Substitutions in a minibinder against a DUF190 domain-containing protein

An arginine stands out on this target, a DUF190 domain-containing protein from Bacteroidota. It projects from a helix next to an exposed strand, and several parts of the starting design, an 84-residue minibinder, gather around it. All structures and binding outcomes here are computer predictions rather than measurements.

Target sequence: MEKPNEIAQMKIYVSSTDTFRGSLFYQAIAIEAKNSGIYGLTVYKGMFGFGVSSRHIDKKFWEPSEKTPIIIEMNDEREHLMKFINRIRPWFAETKKGFLVTITPSEFVLIKDQSGDTQIRTEDLDFVP

Starting binder: MKQKIFTLKEKDGVALVFVNDDESEPIEIPDFDGKLLVFDSIEELEKYFKKIAKENGLELNYNGESVKYGDDIDLDEIIEKLES

Predicted structure:
């Protein structure tokens, strides 16, 4: 209570085919996030797309590719997310690929506590930065 | 083995780009739009992100300092590192 934590949303962008120690990399990250007590995590998989920077993709843009981006979205206290990404940072050396992580400010409007009850943080709703 | 870390800051958020400091293979990074970016070198990657930063009014704060993967680093310090 005396030390409010910023809430953030972190997105980790990895390839769907990357592996880590015998498992798919995005699965390994998701498992580690759960074991670290990350409040919430969702994994998204892109089907297809196009952009001005897609130099090495030779397929029609509507056809799925085996090497598609996976987006791992996490919502938690910023400090917790930063500690998490710093702990798994060395894992990226084992994949030998680059990855992108974004961190944006967020707020919990409705949250469930450990008993599963929904809580509304009304004091935050009246605050305008 | 070493890693380069780049940051792109806007008013409220930051993007971190982690790449191996290994010039033997092309660099593959998923894009913000869910596309796969491929660069022939770290230099080409830097040019691309500098272009993106300029086009979107973003600040490129950290210019790819190499760190060892086993080093204990402060990512917040890296994010706040200034580019003059």
């Amino acid at each position: 209570m005396e030390k409010p934590n910023e809430i953030a949303q972190m997105k980790i962008y990895v390839s769907s085919t990357d592996t880590f120690r015998g498992s798919l990399f995005y699965q390994a990250i998701a498992i580690e996030a759960k074991n670290s007590g990350i409040y919430g995590l969702t994994v998204y998989k892109g089907m297809f797309g196009f952009g001005v920077s897609s130099r090495h993709i030779d397929k029609k843009f509507w056809e799925p590719s085996e090497k598609t981006p996976i987006i791992i979205e996490m919502n938690d206290e910023r400090e917790h997310l930063m500690k998490f990404i710093n702990r798994i940072r060395p894992w990226f050396a084992e994949t030998k690929k680059g990855f992108l992580v974004t961190i944006t400010p967020s707020e919990f409007v409705l949250i469930k506590d450990q008993s599963g009850d929904t809580q509304i943080r009304t004091e935050d709703l009246d605050f305008v930065p | 083995m070493k890693q380069k870390i780049f940051t792109l800051k806007e008013k409220d958020g930051v993007a971190l780009v982690f790449v191996n400091d290994d010039e033997s293979e092309p660099i593959e990074i998923p894009d913000f739009d869910g596309k796969l970016l491929v660069f022939d070198s770290i230099e080409e990657l830097e040019k691309y992100f500098k272009k993106i930063a300029k086009e979107n009014g973003l600040e490129l704060n950290y210019n790819g300092e190499s760190v060892k993967y086993g080093d204990d680093i402060d990512l917040d310090e890296i994010i706040e590192k200034l580019e003059s």

That arginine is target R89. Beside it, the binder's second strand pairs with the target strand through backbone hydrogen bonds to F99, V101 and I103. Each variant makes substitutions in the binder, working from the best design so far.

The first variant is D76I, in the second helix, where the aspartate forms a salt bridge with target R78. It is predicted to be a much weaker binder than the starting design. No reliable bound arrangement emerges, plausibly because isoleucine offers the arginine no countercharge.

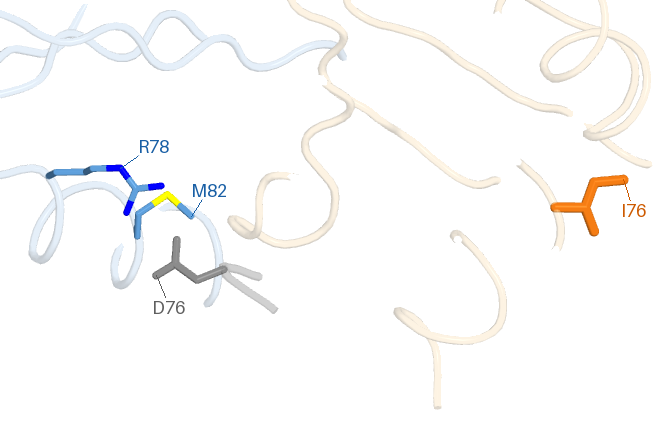
D76I near target R78 and M82, with the old side chain gray, the new one orange and target residues blue. These views use one predicted model apiece and draw its polar contacts as dashes; some don't hold up in repeat predictions, and the text doesn't count them.

Next come K35R, F39I, I73Y and D76T. Binder K35 touches target G49 and F50, F39 has no lasting contact, I73 meets target N86 and R89, and D76 pairs with target R78. The model says these likely diminish binding greatly, and it cannot place the binder with confidence. Losing the aspartate again may contribute, though any of the four could be involved.

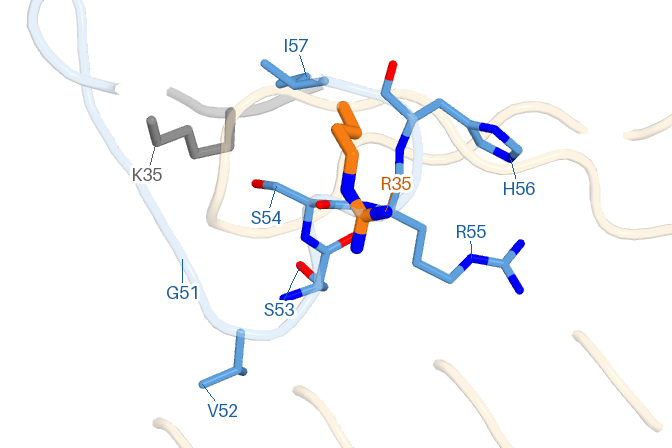
K35R beside the target stretch from G51 to I57.

F18V and F32W alter two phenylalanines, the first resting against target R89 and V101, the second against target L100 and T102. The pair appears highly detrimental to predicted binding. The docking is uncertain, but valine might leave a hollow, and tryptophan might crowd its site.

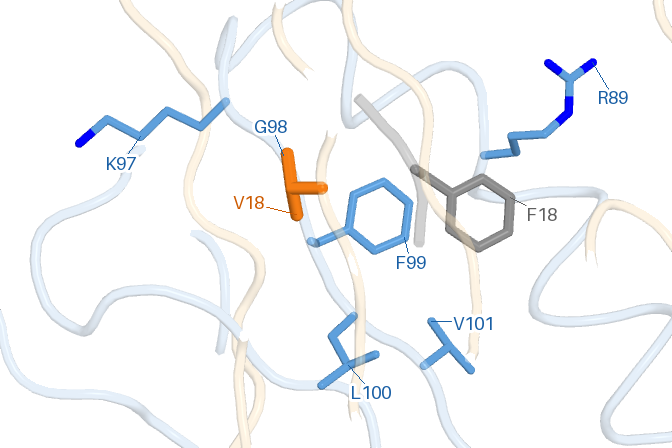
F18V with target R89 and K97 through V101.

Another variant combines F18Y, N20L, K35L and K68L. Besides the F18 and K35 sites, this affects N20, against target K96, and K68, which grazes target R89. Introducing the four is expected to lower binding sharply. Without a trustworthy complex, the added hydroxyl cannot be weighed against the three lost polar groups.

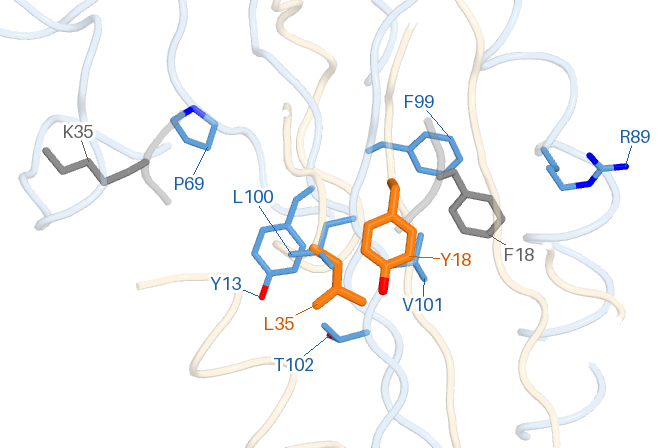
K35L and F18Y with target residues including Y13, P69, R89 and V101.

V19S and K35T put small hydroxyl-bearing side chains where valine touches target G98 and lysine reaches target G49 and F50. This variant is modelled as a weaker binder. Its placement is unclear, although threonine is probably too short to keep the lysine's hydrogen bond to the target backbone.

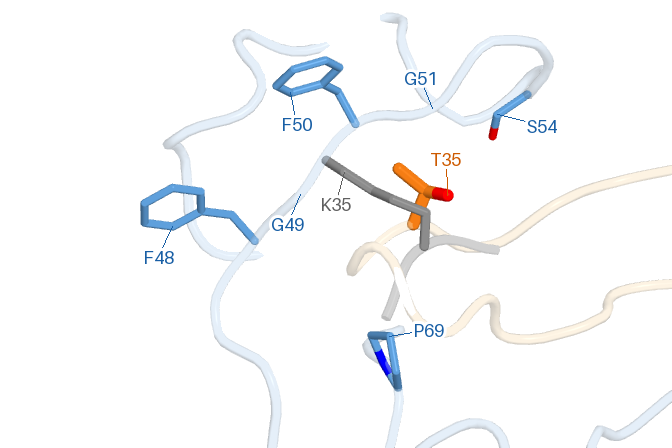
K35T near target F48, G49, F50 and G51.

I5Q and V38M change an isoleucine that brushes target R89 and a valine whose backbone hydrogen bonds to target R55. According to the model, binding likely falls a long way, with no dependable bound structure. Neither old side chain does much at the interface, so the cause may lie in the binder's own packing.

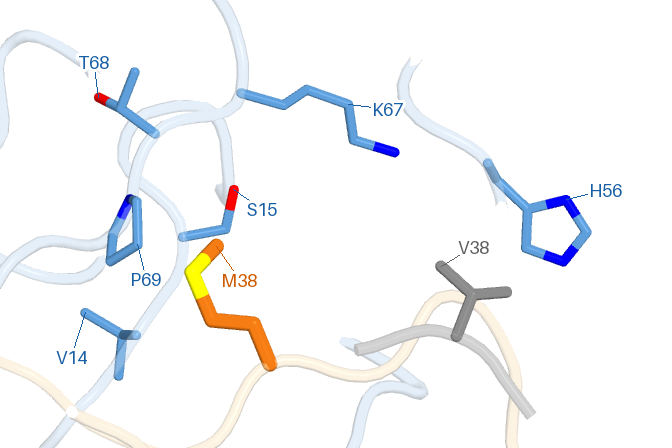
V38M with target V14, S15, H56 and K67 through P69.

P30F, still on the starting design, replaces a third-strand proline lying against target Y13 and V14. It appears highly beneficial to predicted binding. The phenylalanine spans target V14, S15, K67, T68 and P69, while elsewhere binder L16 gains target I103 and binder Y48 leaves target S53. The ring probably covers surface that proline cannot reach, and restoring a backbone NH may also suit the strand. P30F is carried forward.

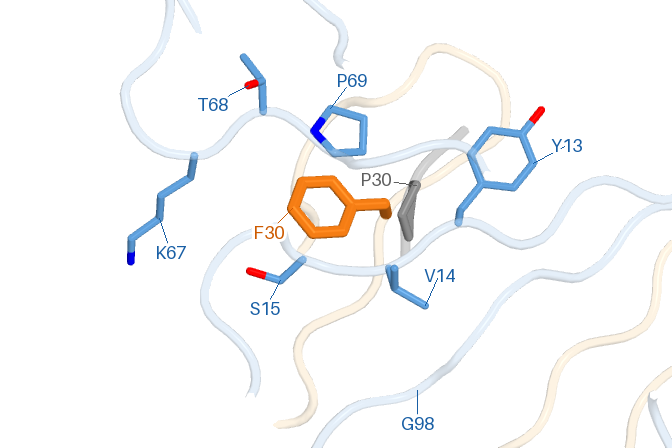
P30F among target Y13, V14, S15, K67, T68 and P69.

F18Y, E28L, Y69P and L75K follow. Binder F18 now sits among target I85, R89, F92 and V101, and E28 lies along target K97. Binder Y69 covers target P90 and A93, and L75 meets target M82 and N86. Introducing this set is predicted to lower binding steeply, leaving no convincing complex. Both variants containing F18Y fare badly, but here the loop proline or a charge beside the target methionine could equally be responsible.

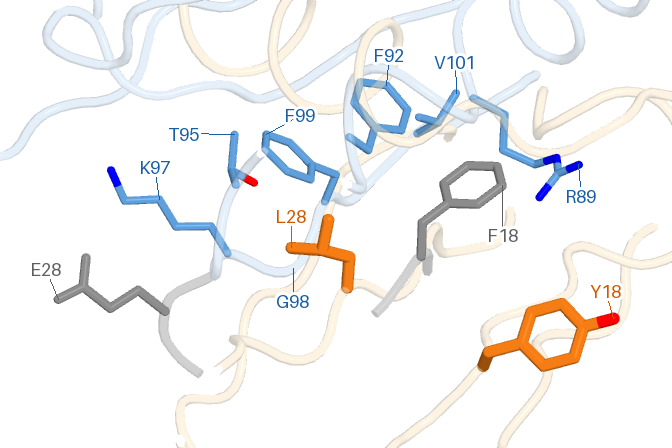
F18Y and E28L near target R89, F92, K97 and V101.

V17Y, D22Y, E28D and F30L arrive together. Binder V17 skims target F99 and L100, D22 skims target K96, and E28 and F30 hold the contacts just described. The result is computed to be a far weaker binder than the best design so far. Its position is unresolved, and losing the ring or accommodating two tyrosines are both possible causes.

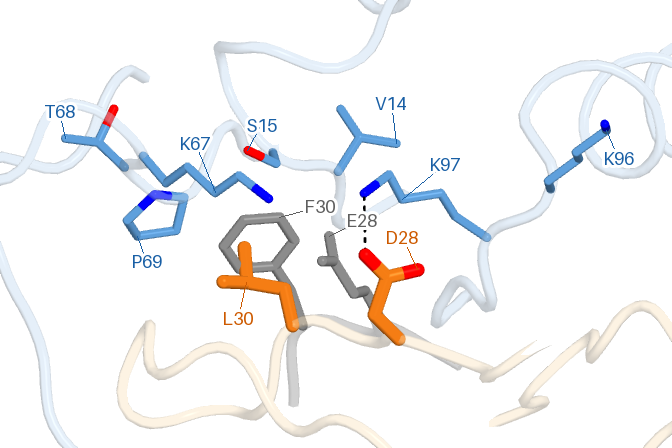
F30L and E28D with target V14, S15, K67, P69 and K97.

E28D alone shortens the residue that rests on target K97 and shares a backbone hydrogen bond with target G98. From what the model says, it likely has no real effect on binding. Aspartate keeps both contacts and adds a salt bridge to target K67, perhaps too exposed to water to be worth much. It is not adopted here, but it points suspicion at the previous variant's other substitutions.

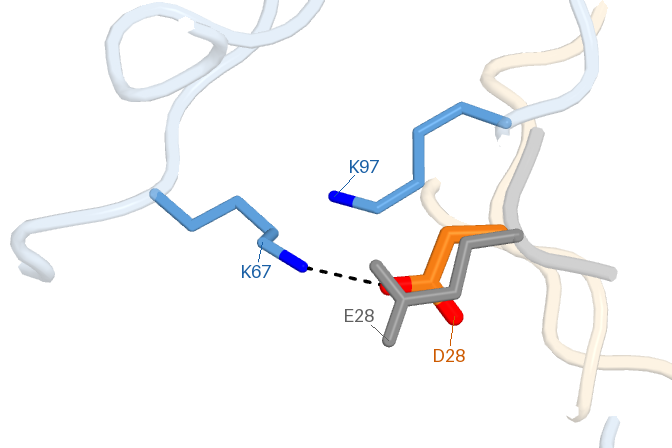
E28D with target K67 and K97.

A15L and I29Y enlarge an alanine at the fringe of target L100 through T102 and an isoleucine against target G98 through L100. They appear strongly detrimental to modelled binding. Leucine reaches target L100 and tyrosine keeps the isoleucine's partners. Some neighbours gain contacts, but binder V14, F18 and F30 lose target I103, F92 and V14, respectively. The extra bulk may shift the binder off its seat.

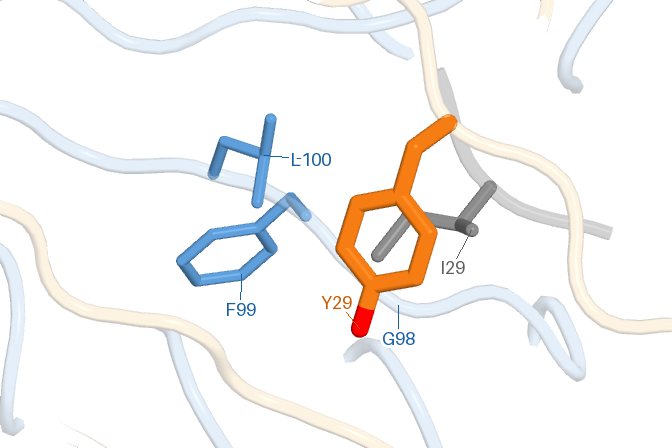
I29Y against target G98, F99 and L100.

E28M and F30V change the glutamate beside target K97 and the ring between target V14 and P69. Introducing them is expected to lower binding. Methionine preserves the glutamate's contacts, whereas valine touches target Y13, V14 and P69 but misses S15, K67 and T68. That shorter reach is the likelier explanation, though the pair leaves it unproven.

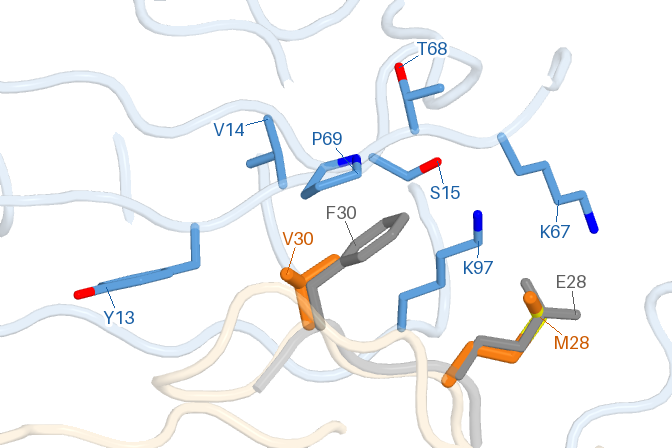
F30V and E28M with target Y13 through S15, K67 through P69, and K97.

G13Q and L37V involve a glycine only just meeting target I103 through P105 and a leucine with no persistent target contact. This variant is a stronger binder in the prediction, and both substitutions are kept. The contacts stay essentially the same and do not explain the gain. Both new residues generally favor strands more than those they replace, which might steady the binder's sheet.

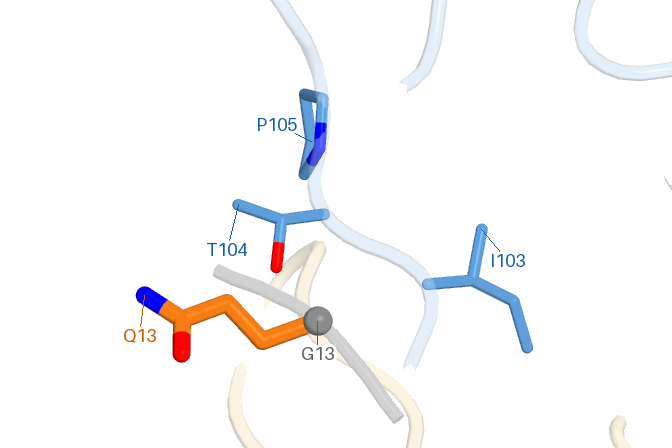
G13Q beside target I103, T104 and P105.

I73V trims a loop residue that leans on target R89 and hydrogen bonds through its backbone to target N86. The model suggests binding is likely unchanged. Valine retains both interactions, so the extra carbon seems dispensable. The best design so far keeps I73.

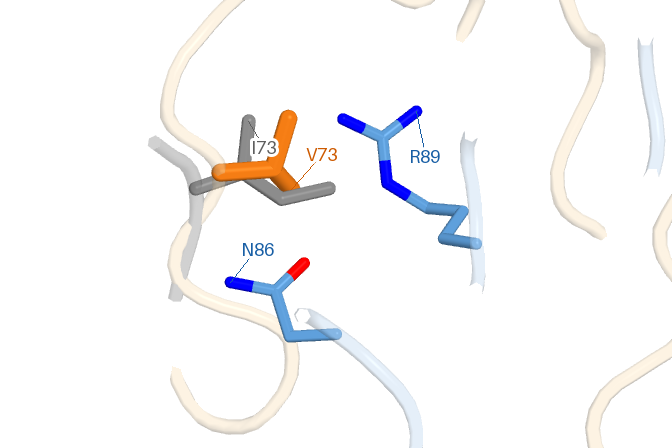
I73V with target N86 and R89.

E28D returns with V38S, E65I and S84N. Binder E28 still meets target K97 and G98, V38 grazes target R55, and the other two have no regular partner on the target. The combination appears beneficial to predicted binding, and all four are carried forward. D28 keeps the same contacts and the others make no stable ones, so the interface offers no clear reason. E28D was neutral earlier, which suggests a role for the other three or for the combination.

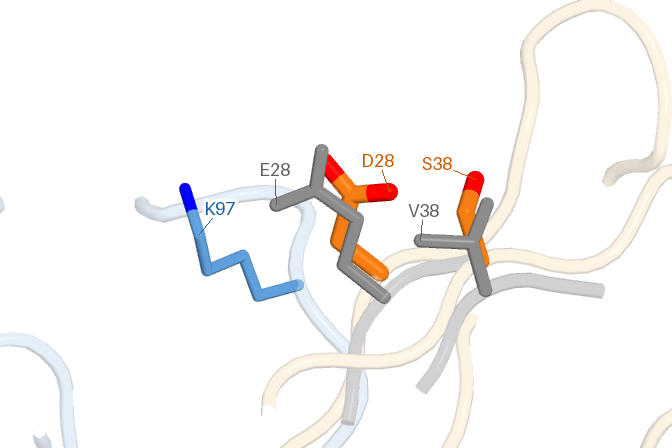
E28D and V38S, with target K97.

F32V and E55M replace the ring on target L100 and T102 and a first-helix glutamate that does not engage the target. Introducing them is predicted to lower binding considerably. Valine keeps target L100 but loses T102, and methionine stays unengaged. Binder V19 picks up target G98 and binder K35 picks up target G49 and F50, apparently without compensating. Reduced coverage at position 32 is the more direct suspect, though E55M cannot be excluded.

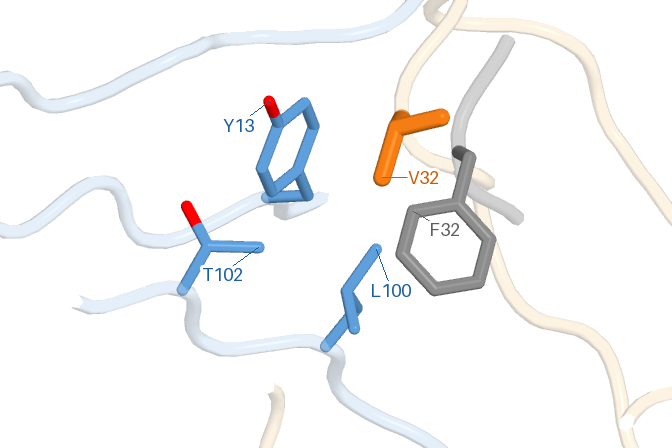
F32V near target Y13, L100 and T102.

Q3A, F18S, E55L and N56R are tried as a group. Binder Q3 hydrogen bonds to target R89, F18 nestles between that arginine and target I85, F92 and V101, and the two helix residues lack steady contacts. This is modelled as a much weaker binder, with no settled placement. Stripping two side chains away from the arginine is a plausible cause.

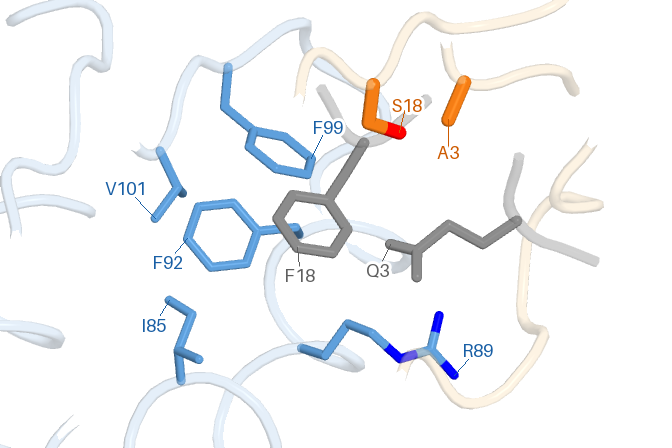
F18S and Q3A with target I85, R89, F92, F99 and V101.

I29L moves the branch point of a side chain touching target G98 and F99. By the model's account, it likely diminishes binding. Leucine retains only target G98, although binder D28 gains a salt bridge to target K67. Together with the I29Y variant, this suggests that a beta-branched shape suits this strand position.

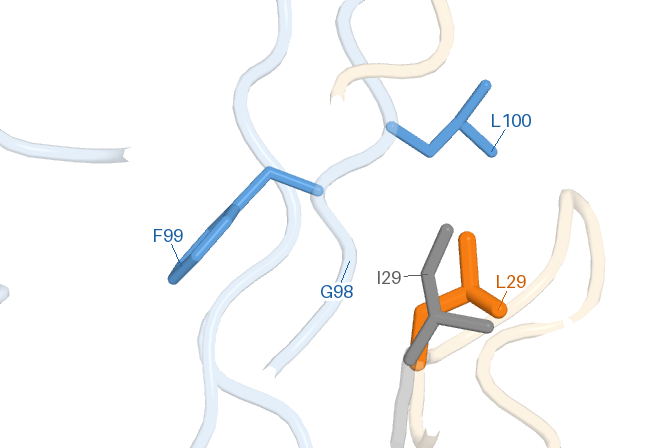
I29L beside target G98, F99 and L100.

The best design overall carries G13Q, E28D, P30F, L37V, V38S, E65I and S84N, and is predicted to bind far better than the start.

Final binder: MKQKIFTLKEKDQVALVFVNDDESEPIDIFDFDGKLVSFDSIEELEKYFKKIAKENGLELNYNGISVKYGDDIDLDEIIEKLEN

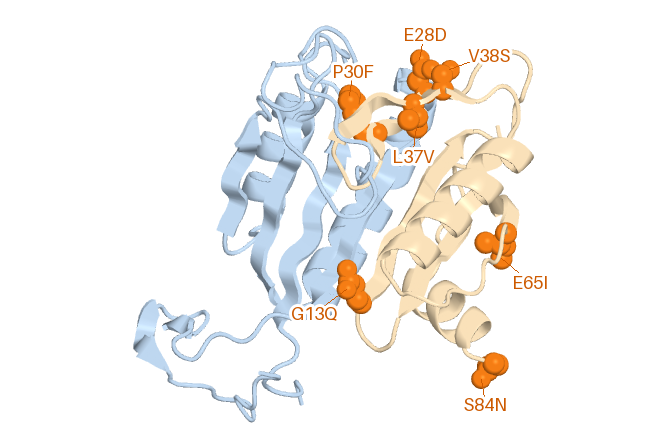
The final complex, with the target pale blue, the binder pale orange and side chains that differ from the start as orange spheres.

The predictions favor a binder that pairs backbone to backbone with the target, using positions 14, 16, 18 and 28 against target I103, V101, F99 and G98. Around that pairing they favor phenylalanines: at 30 against target V14, S15 and K67 through P69, at 18 among target I85, R89, F92 and V101, and at 32 over target L100 and T102. The evidence is cleanest for position 30, since the other two change only alongside further substitutions.

Along the target helix, the favored design surrounds R89 with binder Q3, F18, Y69, the D71 backbone and isoleucine or valine at 73. It also sets binder L75 on target M82 and an aspartate at 76 opposite target R78. Position 28 accepts either acid, while 29 prefers isoleucine. The predictions argue against shrinking the three rings, removing the charge at 76, adding bulk at 15 and 29 together, or counting on an extra salt bridge to target K67 to help.